Q: Which surface of the target does the binder cover?

A: The binder, a nanobody, covers a patch of helices, loops and a little strand on ribonuclease VapC from Chloroflexota. Every structure and outcome here is computed, and no binding has been measured.

Q: Here is the target: MNTCIVDTSFLVSLMNSGERHHAQCRKVAEEFSGRLLLPVTVLPEVAYLLDVRFGHAVMQAFVDAIGDHAWEIVQLEESDLARCADILAQYADNDLDFVDATIIAMAERLNVATVLTLDRRHFQVIRPLHTHHFTLLPA

And the starting nanobody: QVQLVESGGGLVQAGGSLRLSCAASGFTSSNYFSYWYRQAPGKEREWVAAIILGDALIEYADSVKGRFTISRDNAKNTVYLQMNSLKPEDTAVYYCYVLSGGNYWGQGTQVTVSA

Predicted starting complex, target first:
């Protein structure tokens, strides 16, 4: 019932106590009840950051966790790509990147209104098709 | 279905040691985000240690670094907290927390460190 999509910034900060916002992300995770969805397009970003910040063995362990179904992964569908093109055109002045666009498109397709992110500026201006605006956590 | 059961708490003198266990059952995969928290009377719950992605990423709160060691046994789906050189300020209820498709808390185990 209560479902959210997790982006790169939130997941990396949840993992690393040295991150400025670690405590905020941990508190959100402690209080959250429901499904946490991890977009497949976020995986390369997380893997890259884990590798550069903590080393190759940590990145390998993350990939092992994906293969062991540690997270519910949202796959990219062709309809998401078509929607991403429209989103990027609509918000051309907002410096949305491809991954941001895929998160928006996937959230619309899955009817998910909550995004776990530290990049509030990317998502707060978005008017998705399925809800008036995203709920962004941490607040 | 999912259960976390802490054990190993008790009364110990300062300078002593205890080993806490968190046995997990009902999970469909290994627990890749496992944490220990504690809550002293009248205080907010605070993070103590994390073992993430198996044991690839292990982190501790500054107040316990060098004294506490988190570990896991994948075959038993159990996470441990070895607590050495215990101090009265370590007195608290210790909670196991797992993030795996949802958030799960154990019921807690009391650790009391006497002066």
């Amino acid at each position: 019932m209560n479902t959210c999509i997790v982006d790169t910034s939130f997941l990396v900060s949840l993992m690393n106590s040295g991150e400025r916002h670690h405590a905020q992300c941990r508190k959100v995770a402690e209080e959250f009840s429901g499904r946490l969805l991890l977009p497949v397009t976020v995986l390369p970003e997380v893997a890259y950051l884990l590798d550069v910040r903590f080393g190759h063995a940590v990145m390998q362990a993350f990939v092992d966790a994906i293969g062991d179904h540690a997270w519910e992964i949202v796959q990219l569908e062709e309809s998401d790509l078509a929607r991403c093109a429209d989103i990027l055109a609509q918000y051309a002045d907002n410096d949305l990147d491809f991954v941001d666009a895929t998160i928006i498109a996937m959230a619309e397709r899955l009817n998910v209104a909550t995004v776990l992110t530290l990049d509030r500026r990317h998502f707060q201006v978005i008017r998705p098709l399925h809800t008036h605006h995203f709920t962004l956590l941490p607040a | 279905q999912v259960q976390l059961v802490e054990s190993g708490g008790g009364l110990v003198q300062a300078g002593g040691s205890l080993r806490l266990s968190c046995a997990a059952s009902g999970f469909t995969s290994s627990n890749y985000f496992s944490y220990w928290y504690r809550q002293a009377p009248g205080k907010e719950r605070e993070w103590v240690a994390a073992i993430i992605l198996g044991d690839a990423l292990i982190e501790y709160a500054d107040s316990v670094k060098g004294r506490f060691t988190i570990s896991r046994d994948n075959a038993k789906n159990t996470v441990y907290l070895q607590m050495n050189s215990l101090k009265p300020e370590d007195t608290a209820v210790y909670y196991c927390y797992v993030l795996s498709g949802g958030n799960y808390w154990g019921q807690g185990t009391q650790v009391t460190v006497s002066a």

With each chain numbered sequentially, not by an antibody scheme, what touches what?

A: The binder's Phe33, in CDR1, rests on target Met15 and Trp71, while CDR2 covers target Met15, Phe54, Val58, Ala61 and Phe62. CDR3 and the framework meet a more polar stretch around target Arg26 and Glu30.

Q: Does S30R/L57I compromise binding relative to the start?

A: No, it is predicted to roughly match it, so the start remains the current lead. In CDR1, Arg30 forms salt bridges with target Asp64 and Asp68, where serine only grazed Asp68. In CDR2, Ile57 keeps target Met15 but loses Phe54. The gain and loss may cancel.

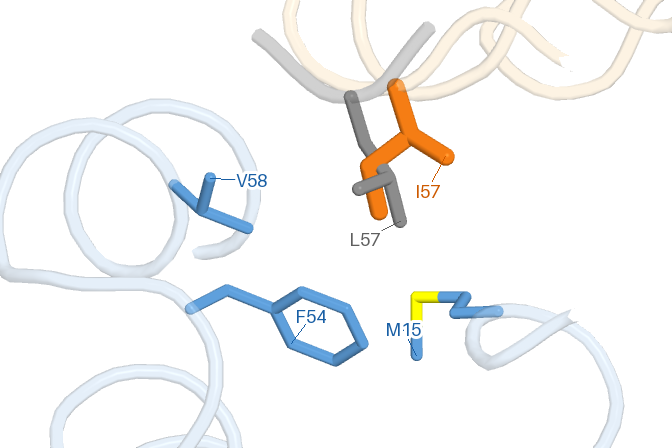
L57I beside target Met15, Phe54 and Val58, with the old side chain gray, the new one orange and target residues blue. Throughout, dashed lines are the polar contacts of just the one model drawn; the text follows the consensus of the predictions, so the two can differ.

Q: How would F33Y/A56G change the interaction with the target?

A: It would weaken it, by prediction, and no reliable pose emerges. Tyrosine adds a hydroxyl where binder Phe33 meets target Met15 and Trp71, and glycine removes the methyl lying against target Val58. Either could disturb nonpolar packing.

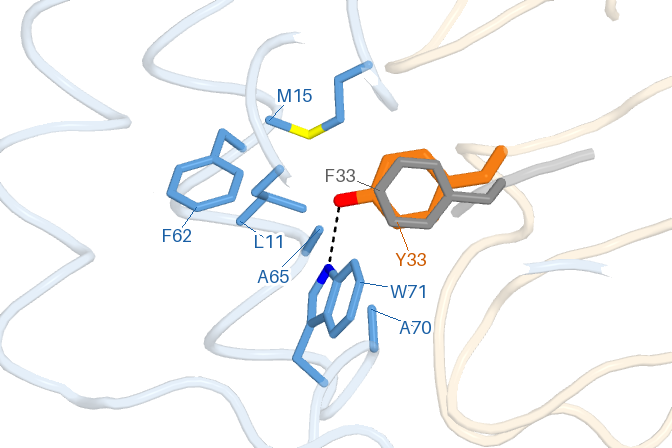
F33Y among target Leu11, Met15, Phe62 and Trp71.

Q: What happens to binding if we go with L99P/G102A?

A: Predicted binding gets weaker, and the binder's placement becomes uncertain. These CDR3 residues only brushed the target, near its Leu36 and Gly34, so contacts explain little. Both mutations restrict the backbone, which might distort the loop.

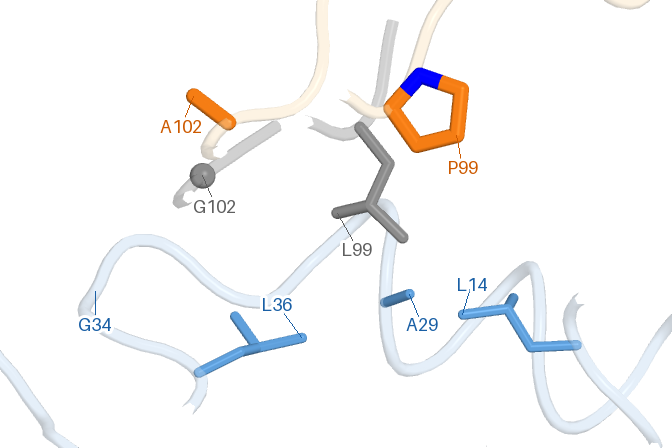
L99P/G102A near target Leu14, Ala29, Gly34 and Leu36.

Q: Does E59L/Y97R/L99N compromise binding?

A: Yes, it is expected to, and it yields no dependable pose. Leucine cannot reproduce binder Glu59's hydrogen bond to target Ser17. Arginine replaces a CDR3 tyrosine that bonded to target Ala29's backbone and leaned on Glu30. With three mutations together, the cause stays open.

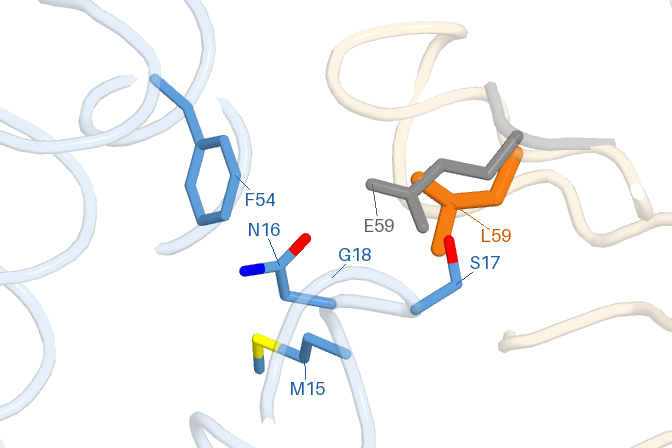
E59L, overlaid on the earlier pose, near target Asn16, Ser17 and Phe54.

Q: How would L57I/G101R change the interaction?

A: The model says it would strengthen it, making this the current lead. Binder Gly101 hardly reached the target, whereas Arg101 pairs backbone to backbone with target Leu36 and Ala70, bonds to the backbone of His69 and Trp71, and lies against Trp71 and Glu72. Its long, hydrogen-donating side chain plausibly suits that loop's carbonyls. Binder Ile57 also trades target Met15 for Val58, so neither mutation earns sole credit.

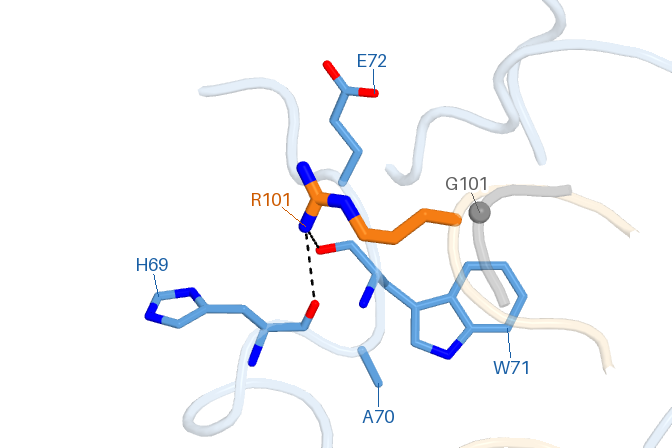
G101R beside target His69, Ala70, Trp71 and Glu72.

Q: What happens with S100G/R101G?

A: Modelled binding gets weaker. Binder Ser100's hydrogen bond to target Ala70's backbone disappears along with the arginine's network, leaving two glycines that merely skim Ala70. CDR3 seems to lose its hold on this loop.

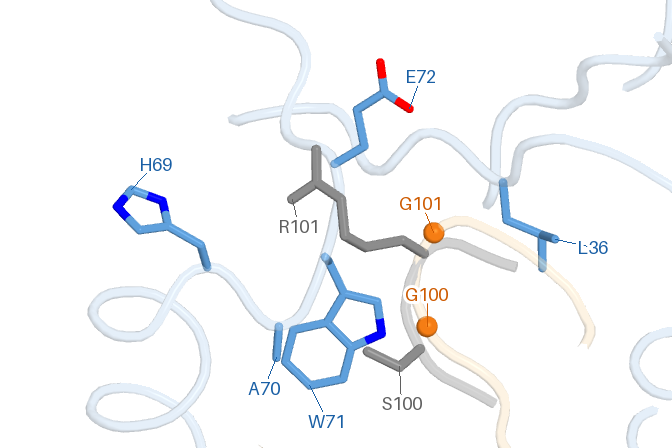
S100G/R101G near target Leu36 and His69 through Glu72.

Q: Does F33R/L53M compromise binding relative to the current lead?

A: Yes, severely in the prediction, with no trustworthy pose. Binder Phe33 sat among target Leu11, Leu14, Met15 and Trp71, probably a costly place to bury a charge. Replacing binder Leu53, against target Ala61 and Phe62, may contribute.

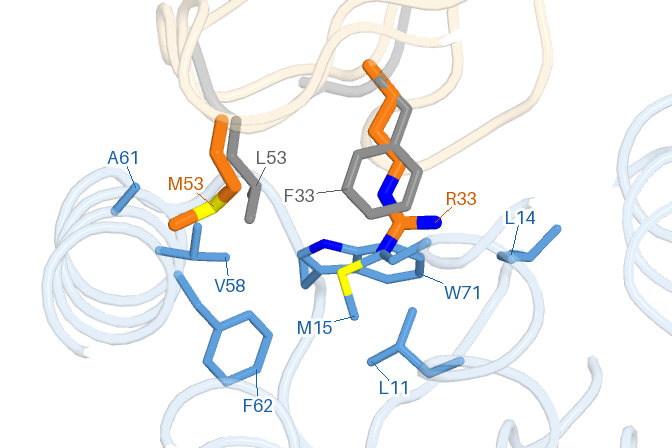
F33R/L53M, overlaid on the earlier pose, with target Leu11, Met15, Phe62 and Trp71.

Q: How would S29H/S100G change the interaction?

A: It is predicted to strengthen it, and this mutant becomes the current lead. The direct contacts don't explain why: binder His29 gives up serine's hydrogen bond to target Asp68, and Gly100 gives up one to target Ala70. Binder Asn31 and Asn103 gain bonds to the backbone of target Asp68 and Gly34 respectively, so the loops may settle more favorably.

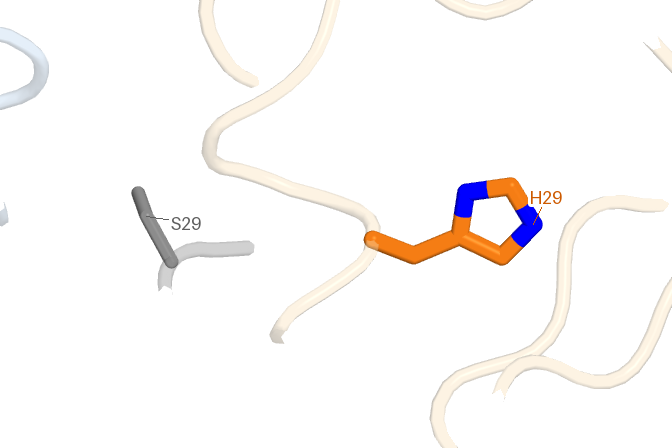
S29H, with the old binder overlaid on the new pose and no target residue close enough to draw.

Q: What happens if we go with L53R/N103I?

A: Predicted binding gets much weaker, and the pose shifts. Binder Arg53 leaves target Phe62 for salt bridges with Asp64 and Asp68, while binder Ile103 settles against target Ala29 and Phe32. Meanwhile binder Phe33 loses target Leu11. The new charge pairs apparently cannot repay the disturbed packing.

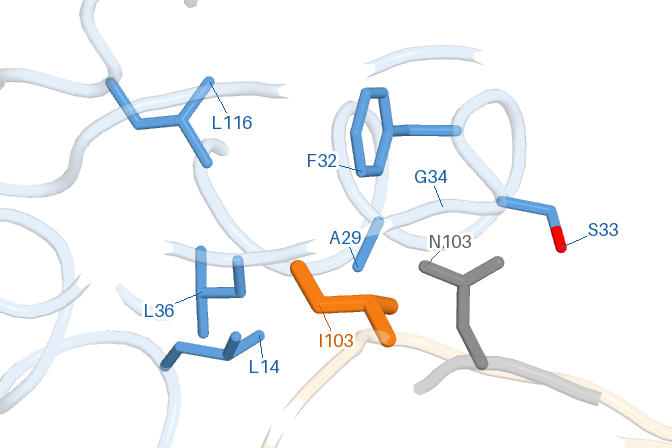
N103I near target Ala29, Phe32 and Gly34.

Q: Does T28R/S30F compromise binding?

A: Yes, the computed loss is large. Neither CDR1 position holds the target steadily before or after, so the reason is unclear. One possible indirect cost is that binder Asn31 lets go of target Asp68 and Ala70.

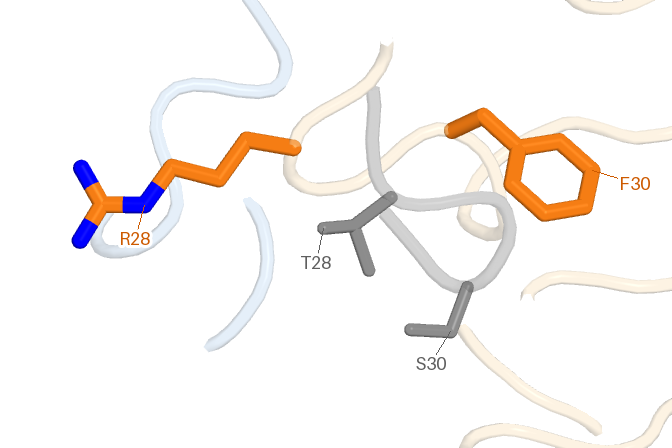
T28R/S30F, with the old binder overlaid on the new pose and no target residue within drawing range.

Q: How would I57L/R101G change the interaction?

A: It would weaken it greatly, according to the model. Binder Leu57 keeps target Phe54 and Val58 and adds Met15. Binder Gly101 manages backbone bonds with target Leu36 and Ala70, but lacks arginine's contacts with His69, Trp71 and Glu72. That suggests the arginine side chain matters, though it isn't changed alone.

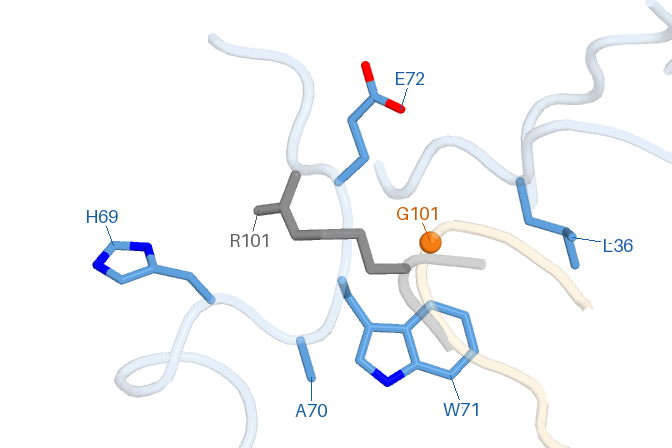
R101G beside target Leu36, His69, Ala70 and Trp71.

Q: What happens with N31R/G100R?

A: Expected binding falls sharply, with no credible pose. Binder Asn31 bonded to target Asp68's backbone, and Gly100 lay beside target Ala70 and Trp71. Two more arginines near binder Arg101 might crowd the site or repel one another.

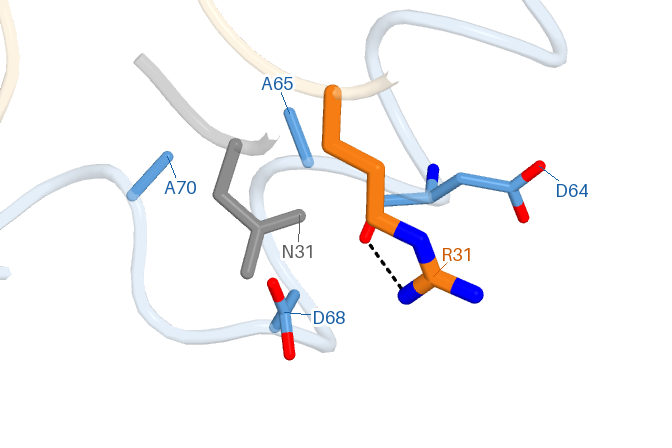
N31R near target Asp64, Ala65, Asp68 and Ala70.

Q: Does E59H/G100W/N103M compromise binding?

A: Yes, heavily in the model, which cannot place this mutant reliably. It replaces the binder side chains that bond to target Ser17 and Gly34's backbone, and puts a bulky ring where CDR3 had glycine. Any of these could be responsible.

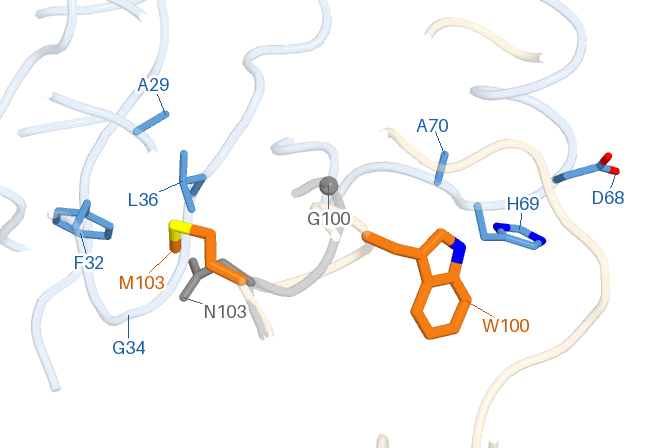
G100W/N103M, overlaid on the earlier pose, near target Phe32, Gly34, His69 and Ala70.

Q: How would Y35F/G100Y change the interaction?

A: It is predicted to weaken it greatly. Binder Phe35 rests on target Arg26 just as tyrosine did. Binder Tyr100 gains target His69 and Ala70, but binder Asn31 loses target Asp68 and Ala70, and binder Asn103 switches backbone partners. The added ring may displace its neighbours.

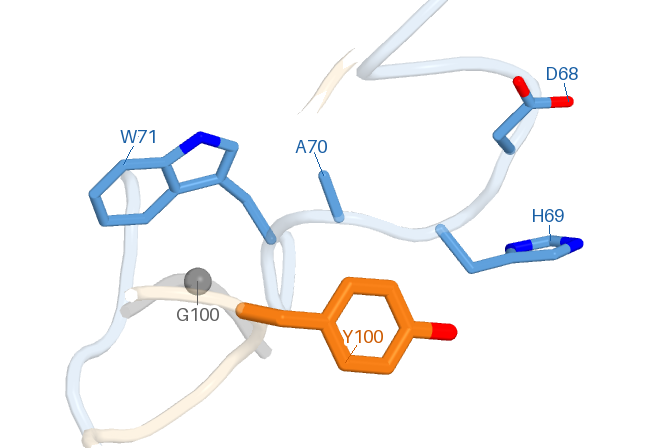
G100Y beside target Asp68 through Trp71.

Q: What happens if we go with F33Y/I52V?

A: Computed binding gets much weaker, leaving no convincing pose. Both original residues touched target Met15, and valine shortens one of them. This second setback involving F33Y suggests that the hydrophobic patch dislikes a hydroxyl, although each includes another mutation.

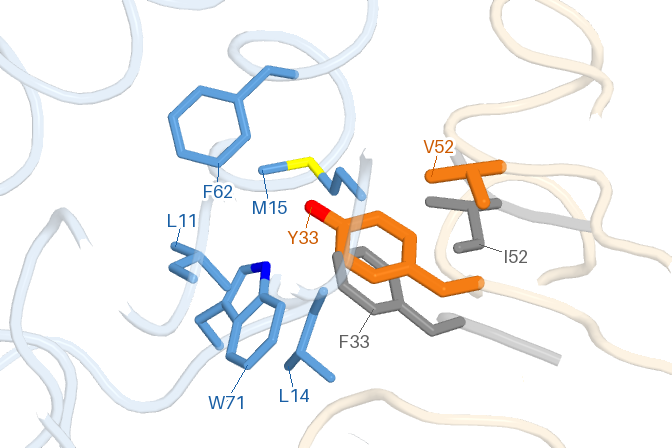
F33Y/I52V among target Leu11, Leu14, Met15 and Trp71.

Q: Does F33K/Y97S compromise binding?

A: Yes, the predicted loss is large and the pose unresolved. Lysine brings charge to the hydrophobic patch, as arginine did. Serine is probably too short to replace binder Tyr97 against target Ala29 and Glu30.

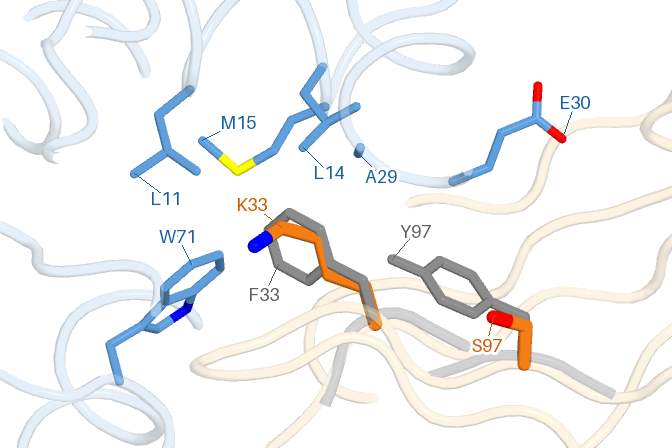
F33K/Y97S, overlaid on the earlier pose, with target Met15, Ala29, Glu30 and Trp71.

Q: How would S30F/Y32F/D55G change the interaction?

A: It would strengthen it greatly, by prediction, making this the current lead. None of these positions had a steady contact in the previous lead. Now binder Phe30 covers target Ala65, Asp68 and Ala70, pairing backbones with Asp68. Binder Phe32 nestles among target Leu11, Met15, Phe62, Ala70 and Trp71, while binder Gly55 stays off the target.

Dropping the hydroxyl may let binder residue 32 enter the hydrophobic patch and rearrange CDR1. That could explain why Phe30 engages here but not alongside T28R, though no mutation is isolated.

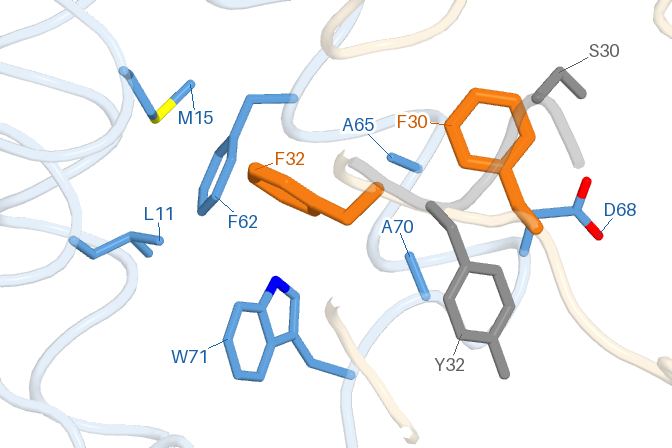
S30F/Y32F with target Leu11, Met15, Phe62, Asp68 and Trp71.

Q: Which design comes out best overall?

A: That one, carrying S29H/S30F/Y32F/D55G/L57I/S100G/G101R. It is predicted to bind far better than the start, with a confidently modelled interface. Its sequence is: QVQLVESGGGLVQAGGSLRLSCAASGFTHFNFFSYWYRQAPGKEREWVAAIILGGAIIEYADSVKGRFTISRDNAKNTVYLQMNSLKPEDTAVYYCYVLGRGNYWGQGTQVTVSA

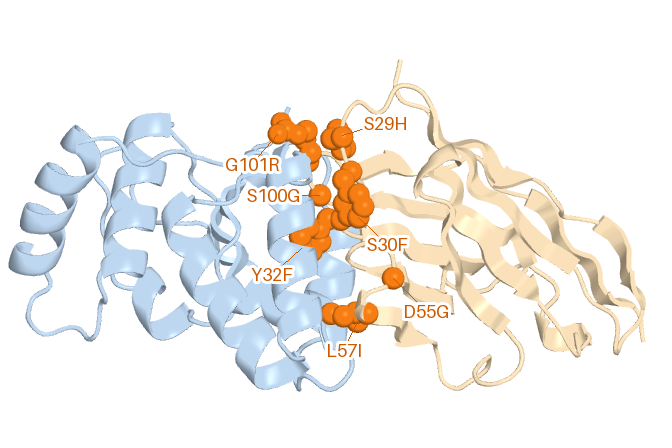
The final complex, with the target pale blue, the binder pale orange and side chains that differ from the start as orange spheres.

Q: So what does this target want from a binder?

A: The predictions favor nonpolar cover for the patch around target Leu11, Met15, Phe62 and Trp71: phenylalanines at binder positions 32 and 33, flanked by another at 30 and aliphatic side chains at 52, 53 and 57. At the rim, they favor hydrogen bonds to the target backbone from binder Arg101, Tyr97 and Asn103. Binder Glu59 bonds to target Ser17, and framework aromatics rest on target Arg26 and Glu30.

Since mutations always come in groups, the warnings are inferences. The predictions argue against charge or a hydroxyl at binder position 33, bulk at 100, stripping the side chain from 101, and trading hydrophobic packing at 53 for salt bridges.